Fitting a nanobody to the copper chaperone PCu(A)C

The surface covered by this nanobody was a stretch of strands and bordering loops on PCu(A)C, a copper chaperone from Gallaecimonas. Methionines and histidines ran across the strands, interspersed with arginines, while the loops added proline, glycine and valine.

Target sequence: MKYSIGFLLLASLGLAAEPLAVDGPWVRLMPPGVNMTAAYMTLRNQGDSPLTIEAVRSPEASSVMLHGYRQDGDKVRMTHLDSLTLAPHQTQVLEPGALHLMVMGLSAPLAVDKPLTLTLYFSDGRTQDILARPRSSQ

Starting nanobody: QVKLEESGGGLVQAGGSLRLSCAASGRTISEFYFGWFRQTPGKERELVAAIDSEDDSPHYADSVKGRFTISRDNAKSTVYLQMNSLKPEDTAVYYCAAVSDGLGEIYWGPGTQVTVSS

In silico complex, binder last:
Amino acid sequence: MKYSIGFLLLASLGLAAEPLAVDGPWVRLMPPGVNMTAAYMTLRNQGDSPLTIEAVRSPEASSVMLHGYRQDGDKVRMTHLDSLTLAPHQTQVLEPGALHLMVMGLSAPLAVDKPLTLTLYFSDGRTQDILARPRSSQ
Amino acid sequence: QVKLEESGGGLVQAGGSLRLSCAASGRTISEFYFGWFRQTPGKERELVAAIDSEDDSPHYADSVKGRFTISRDNAKSTVYLQMNSLKPEDTAVYYCAAVSDGLGEIYWGPGTQVTVSS
Repeated sequence: MKYSIGFLLLASLGLAAEPLAVDGPWVRLMPPGVNMTAAYMTLRNQGDSPLTIEAVRSPEASSVMLHGYRQDGDKVRMTHLDSLTLAPHQTQVLEPGALHLMVMGLSAPLAVDKPLTLTLYFSDGRTQDILARPRSSQ
Repeated sequence: QVKLEESGGGLVQAGGSLRLSCAASGRTISEFYFGWFRQTPGKERELVAAIDSEDDSPHYADSVKGRFTISRDNAKSTVYLQMNSLKPEDTAVYYCAAVSDGLGEIYWGPGTQVTVSS
């Protein structure tokens, strides 16, 4: 007796893996009339290749800039970064007083129930949308 | 604390130029992001231009891009706004603001009036 083993082709659902895992994305609520803010999150590169963020954009703002640290003699200064590279399996925290996204020229005031869209642009041509939740605190 | 004081406002004809200055004292200006904001009667204050703690990444509102230039002189503890090709709609009180890292503190100057006549 011959067994016929039917090969079951399971079509995998086409969930494209995002380049980064992103935890807790949020943006600071600001006083009335201040149309600039900062966004914070934890970025995790769960892959085996480095990932470079070369730009960040938002349809709801005129510009988004990555800010980090630079050594200047005995001082550490906050400065614009042209890019951010995450090594394989690296976790990078963006938090108040450290690395963060500066968001300039908001087109409308932030509201607690309206996420701000941030789009990461990677050096390999991929993009990733992040929905940052407006919050008034830390 | 940081104390900010604007100067250089005044009356100018449309198409003219003005240069605003913001003198900072108390703390080193390299510790701050600087913004120029403006306010017209009956409207909320709006960001016009911003510059980080380095001179290499200025931001401009779309309404002023190509006409206004923000700069800073760390040695003089002064931030500048060069305003060219002025229009009547640029009429406002202009405020300098120093914004701490992490946006936890905002220090404001008293403002300077800019009036652009047609």

All structures and binding outcomes here came from computed predictions, with nothing measured. Residues are numbered sequentially along each chain, without an antibody numbering scheme.

At the start, the nanobody's first binding loop, CDR1, placed Tyr33 against target His67 and His100. CDR2 lay along target Met78 to His80, CDR3 reached target Arg28 and Met30, and the framework met target Gly33 to Met36. A script chose the mutations, making each mutant from the working design, the best one so far.

The first mutant, L103F, enlarged a CDR3 leucine that rested against target Met30, Thr37 and Ala38. Predicted binding was essentially unchanged, and leucine stayed. The phenylalanine also reached target Met36 and Met102, but leucine perhaps already buried enough of this hydrophobic patch.

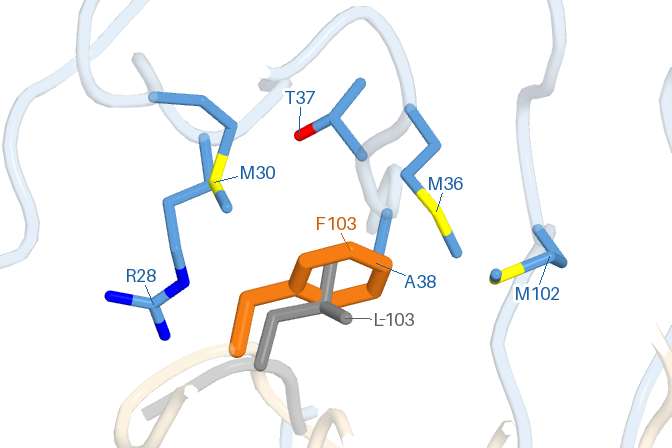
L103F beside target Met30, Met36, Thr37, Ala38 and Met102, with the old side chain gray, the new one orange and target residues blue. Dashes in these pictures mark polar contacts in a single prediction; some don't hold up in repeat predictions, and the text doesn't count them.

In CDR2, S53N replaced a serine that hydrogen-bonded to the backbone of target Met78. Predicted affinity decreased. The mutant could not be placed reliably on the target, so a poor fit for the longer amide was only a guess.

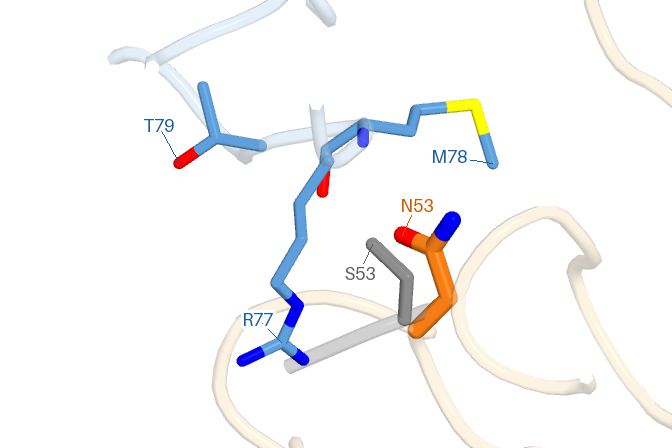
S53N with target Arg77, Met78 and Thr79.

S53F exchanged the same serine, and its bond to target Met78, for an aromatic ring. Predicted binding was weaker, and the modelled complex was again uncertain. Losses with both polar and hydrophobic replacements suggested that size mattered here.

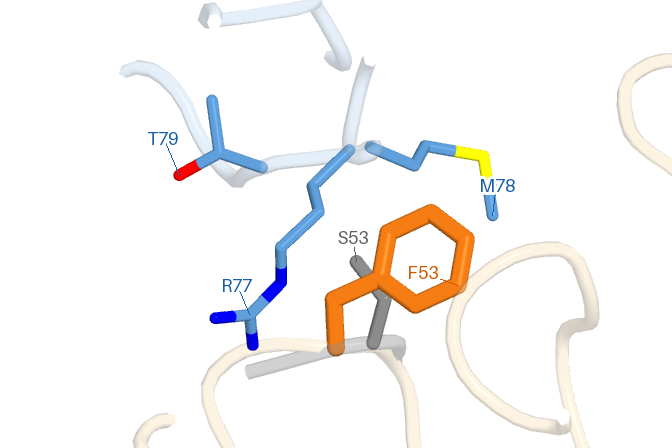
S53F with target Arg77, Met78 and Thr79.

G102D added an acidic side chain to a CDR3 glycine whose backbone hydrogen-bonded to target Arg28. Predicted affinity increased, and the mutation entered the working design. Asp102 kept that bond and leaned against target Pro96, although nanobody contacts with target Gly33 and Val34 were lost elsewhere. The added packing, and perhaps a negative charge near the arginine, could explain the gain.

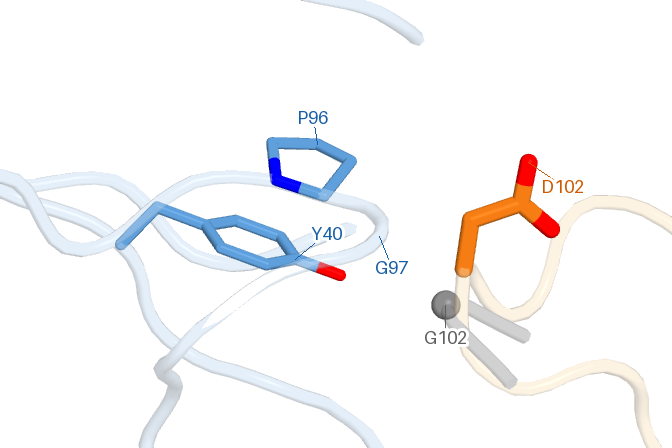
G102D near target Tyr40, Pro96 and Gly97.

The next mutant paired D56S with L103F. Asp56 in CDR2 had no lasting target partner, while Leu103 now touched target Met30, Thr37, Ala38 and Met102. Predicted binding stayed about the same, and neither mutation was kept. Ser56 grazed target His80 and Phe103 added target Met36, again with no evident benefit.

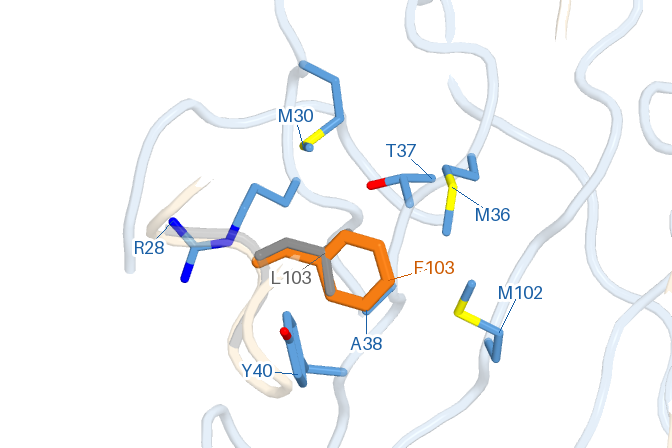
L103F, from the double mutant, among target Met30, Met36, Thr37, Ala38 and Met102.

G104R put an arginine in CDR3 where glycine had only brushed target Arg28. It was predicted to boost binding and was carried forward. Arg104 hydrogen-bonded to the backbone of target Gln138, and nanobody Ile106 regained target Val34. These gains may have outweighed the repulsion expected from a positive charge so near target Arg28.

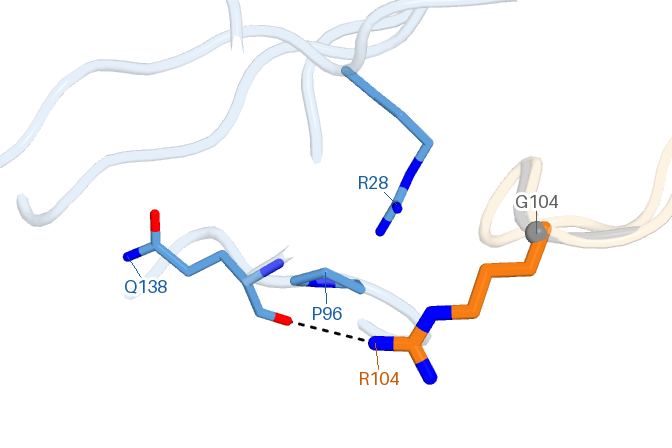
G104R with target Arg28, Pro96 and Gln138.

E54D and V99I came together. Glu54 in CDR2 formed a salt bridge with target Arg77, and Val99 in CDR3 just reached target Met36. Predicted binding was stronger, so both joined the working design. The shorter Asp54 paired with target Arg70 as well as Arg77, while nanobody Ile99 and Leu47 settled against target Met36. Better charge pairing, fuller hydrophobic packing or both could have been responsible.

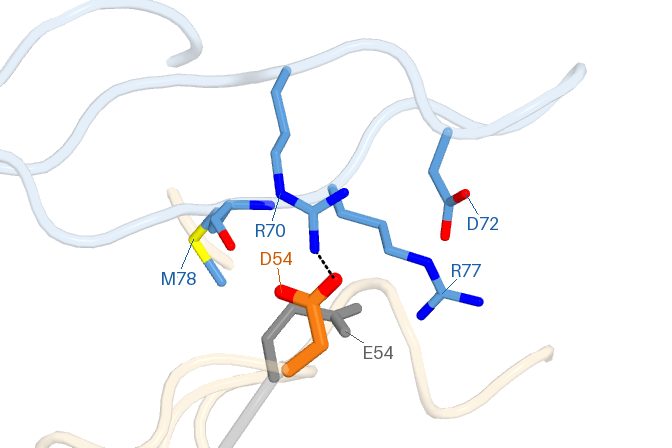
E54D near target Arg70, Asp72, Arg77 and Met78.

S53L revisited the CDR2 serine, by now only in light contact with target Arg77 and Met78. Predicted binding was reduced. Leucine touched the same residues just as faintly, so the contacts gave no explanation, though the result fitted a preference for a small side chain.

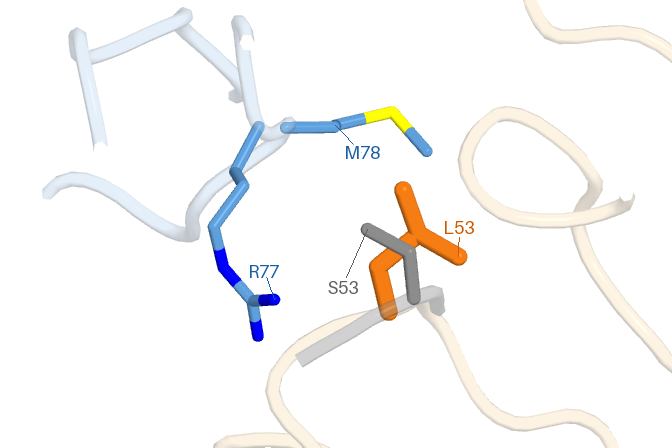
S53L beside target Arg77 and Met78.

Another mutant combined F32Y, at a CDR1 residue that skimmed target Met78, with R104D, which reversed the charge beside target Arg28. Together they were predicted to diminish binding. Asp104 made a salt bridge with that arginine, while Tyr32 had no persistent target contact. Either mutation could have caused the loss, but an attractive charge pair was not enough to prevent it.

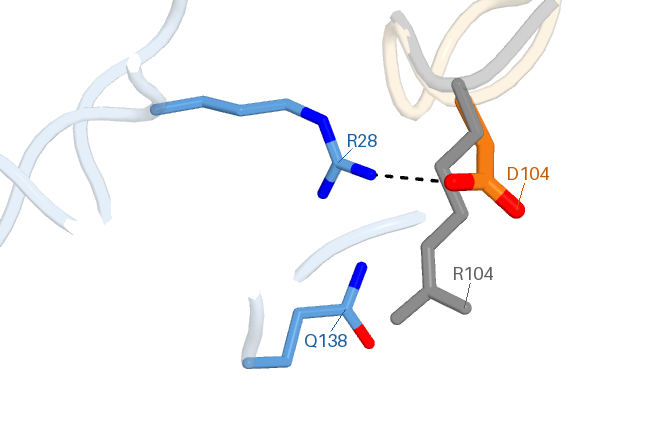
R104D with target Arg28 and Gln138.

P58T altered a CDR2 proline that had no regular contact with the target. Predicted affinity fell. Threonine found no partner either, and nanobody Leu47 lost target Met36. Because proline restricts the backbone, it may have held neighboring residues in position.

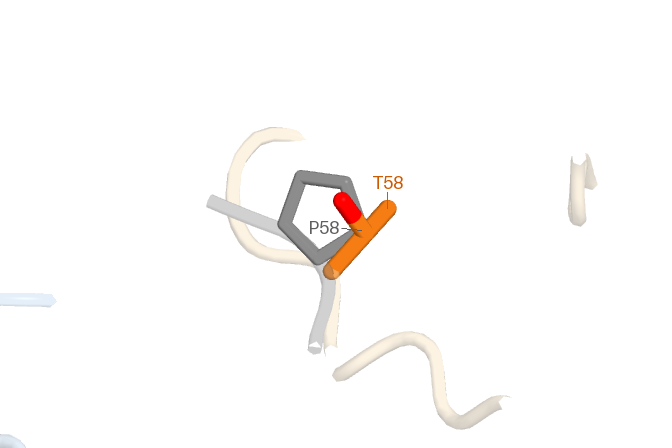
P58T, with no target residue near enough to be drawn.

D52S and D102F each removed a negative charge. Asp52 in CDR2 lay loosely against target His67, Met78 and His80, while Asp102 engaged target Arg28 and Pro96. Predicted binding was far weaker. Ser52 made only faint contacts, Phe102 kept the old partners and added target Gly97, and nanobody Asp101 lost target Met78. Bulk or lost charge may have unsettled CDR3, but the two mutations' effects could not be separated.

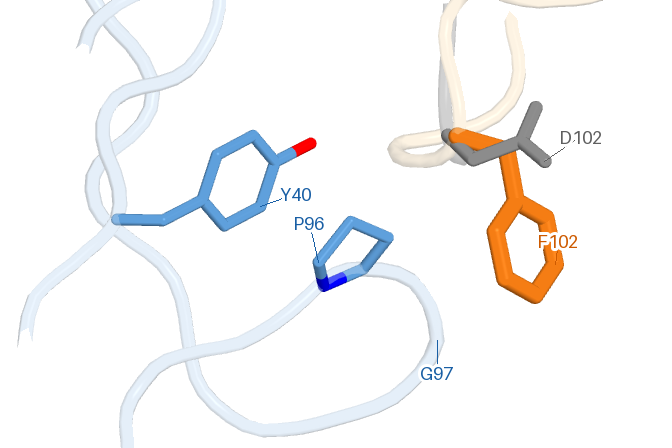
D102F near target Tyr40, Pro96 and Gly97.

D52H changed only Asp52, with its loose hold on target His67, Met78 and His80. Predicted binding improved, and this became the working design. His52 sat against target Met78 and nanobody Leu47 reached target Met104, although Asp54 lost its salt bridge to target Arg70. A ring probably suited the methionine's nonpolar side chain better than a carboxylate did.

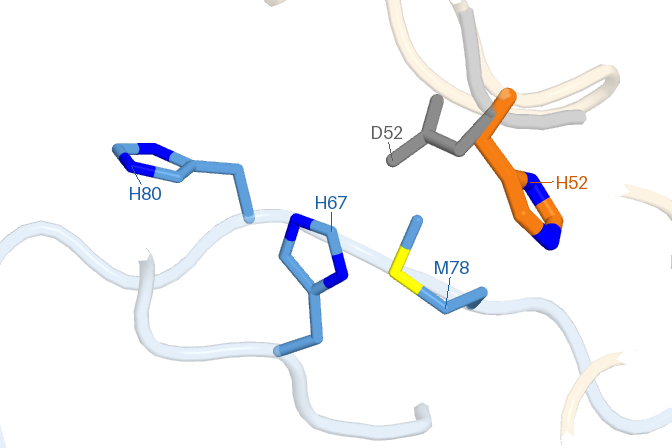
D52H among target His67, Met78 and His80.

H59R replaced a CDR2 histidine that hydrogen-bonded to target Ser63 and lay against target Met104. Predicted affinity decreased sharply. Arginine touched target Met65 and Met104 but lacked the hydrogen bond. Nanobody Leu47 also lost its methionine contacts, and Asp55 its bond to target His80, suggesting that the long, charged side chain disturbed the wider fit.

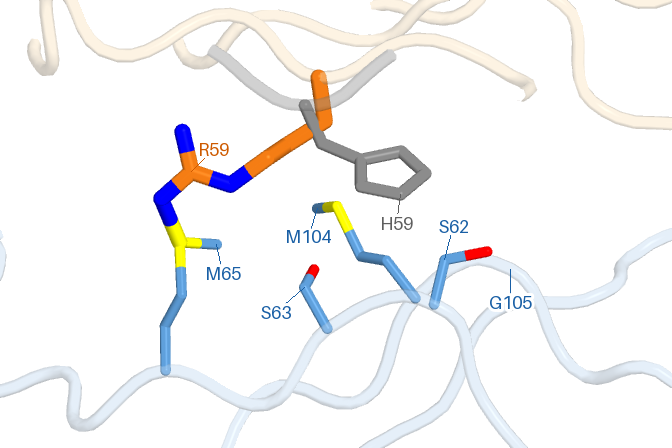
H59R with target Ser63, Met65 and Met104.

Y33F was then combined with the reversion H52D. Tyr33 hydrogen-bonded to target His67 and His100 and touched target Met78 and Met102, while His52 also met Met78. The pair weakened predicted binding. Phe33 reached more methionines but had no hydroxyl for the hydrogen bonds, and Asp52 rested on target His67. The hydroxyl plausibly mattered, though undoing the earlier gain at position 52 could also account for the loss.

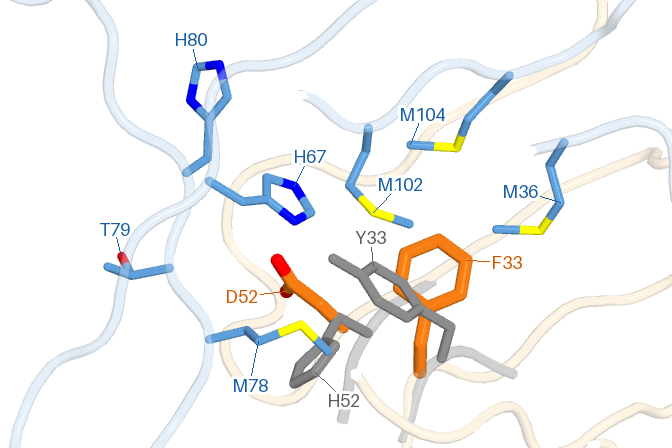
Y33F and H52D with target Met36, His67, Met78, Met102 and Met104.

R104P put proline in place of the CDR3 arginine next to target Arg28. Predicted binding was greatly reduced, and no dependable arrangement of the complex emerged. Proline may have prevented a loop shape that glycine and arginine allowed.

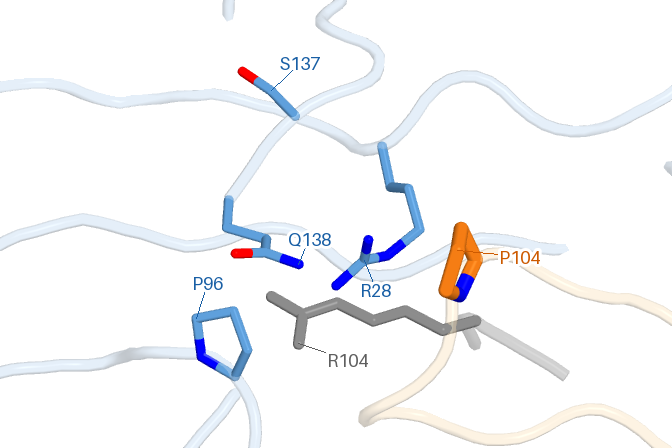
R104P near target Arg28, Pro96, Ser137 and Gln138.

I99T introduced a smaller, polar residue where isoleucine pressed against target Met36. The decrease in predicted affinity was large. Threonine scarcely reached the methionine, and framework Phe37 lost target Val34, pointing to a need for hydrophobic bulk here.

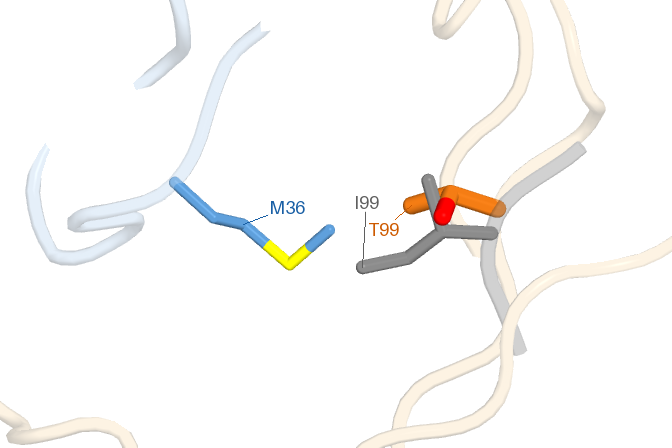
I99T beside target Met36.

I106S shortened a CDR3 isoleucine that now rested on target Pro31. It was predicted to diminish binding. Serine held no stable contact, and despite new contacts elsewhere, nanobody Phe37, Leu47 and Asp102 each lost some packing. The isoleucine probably helped seat CDR3 against this target loop.

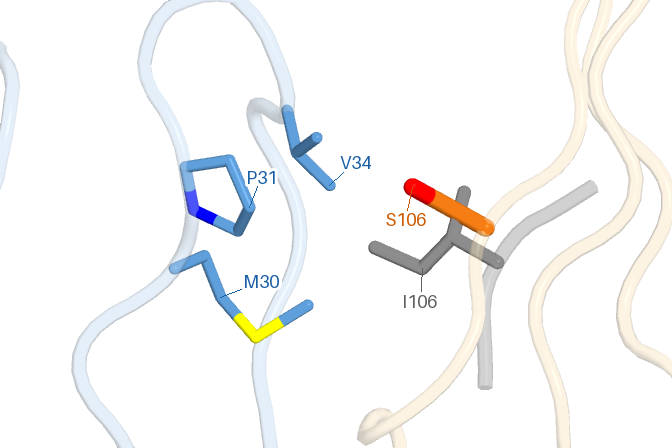
I106S with target Met30, Pro31 and Val34.

D55G removed a CDR2 side chain that lay along target Thr79 and His80 and hydrogen-bonded to the latter's backbone. Predicted binding was weaker. Glycine kept none of these contacts, and neighboring Asp54 lost its salt bridge to target Arg77, possibly because the loop became looser.

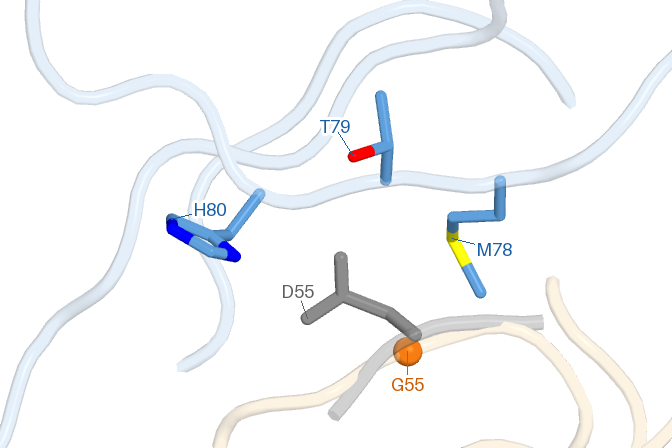
D55G near target Met78, Thr79 and His80.

The best design overall was therefore the one carrying D52H, E54D, V99I, G102D and G104R. Its predicted binding was far stronger than the starting nanobody's, and its interface was modelled with confidence.

Final nanobody: QVKLEESGGGLVQAGGSLRLSCAASGRTISEFYFGWFRQTPGKERELVAAIHSDDDSPHYADSVKGRFTISRDNAKSTVYLQMNSLKPEDTAVYYCAAISDDLREIYWGPGTQVTVSS

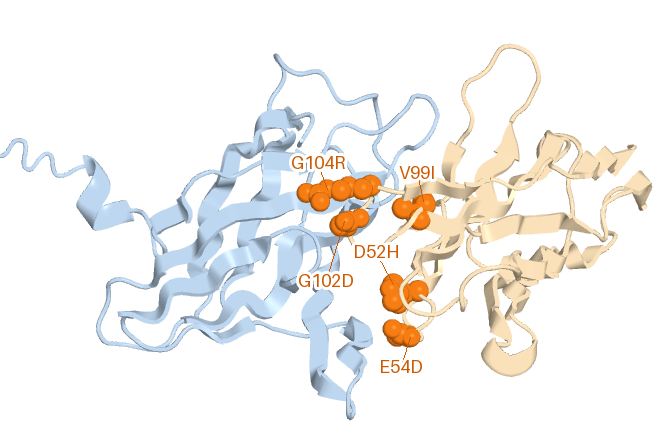
The final complex, with the target pale blue, the nanobody pale orange and the side chains that differ from the start as orange spheres.

Against this target, the predictions favored covering the methionines and nearby loop with hydrophobic side chains: nanobody Ile99 on target Met36, Ile106 on target Pro31, and leucine or phenylalanine at 103 on target Met30 and Met102. Rings with polar groups suited the strands, with nanobody His52 on target Met78, His59 at target Ser63 and Met104, and probably Tyr33 at target His67 and His100.

Around that core, they favored nanobody aspartates at 55 near target His80, at 102 near target Arg28 and Pro96, and possibly at 54 near target Arg77. Arginine was preferred at nanobody position 104 despite the like charge nearby. The changes to avoid in the nanobody were enlarging Ser53, putting small polar residues at 99 or 106, placing glycine at 55 or arginine at 59, and removing proline at 58 or adding it at 104.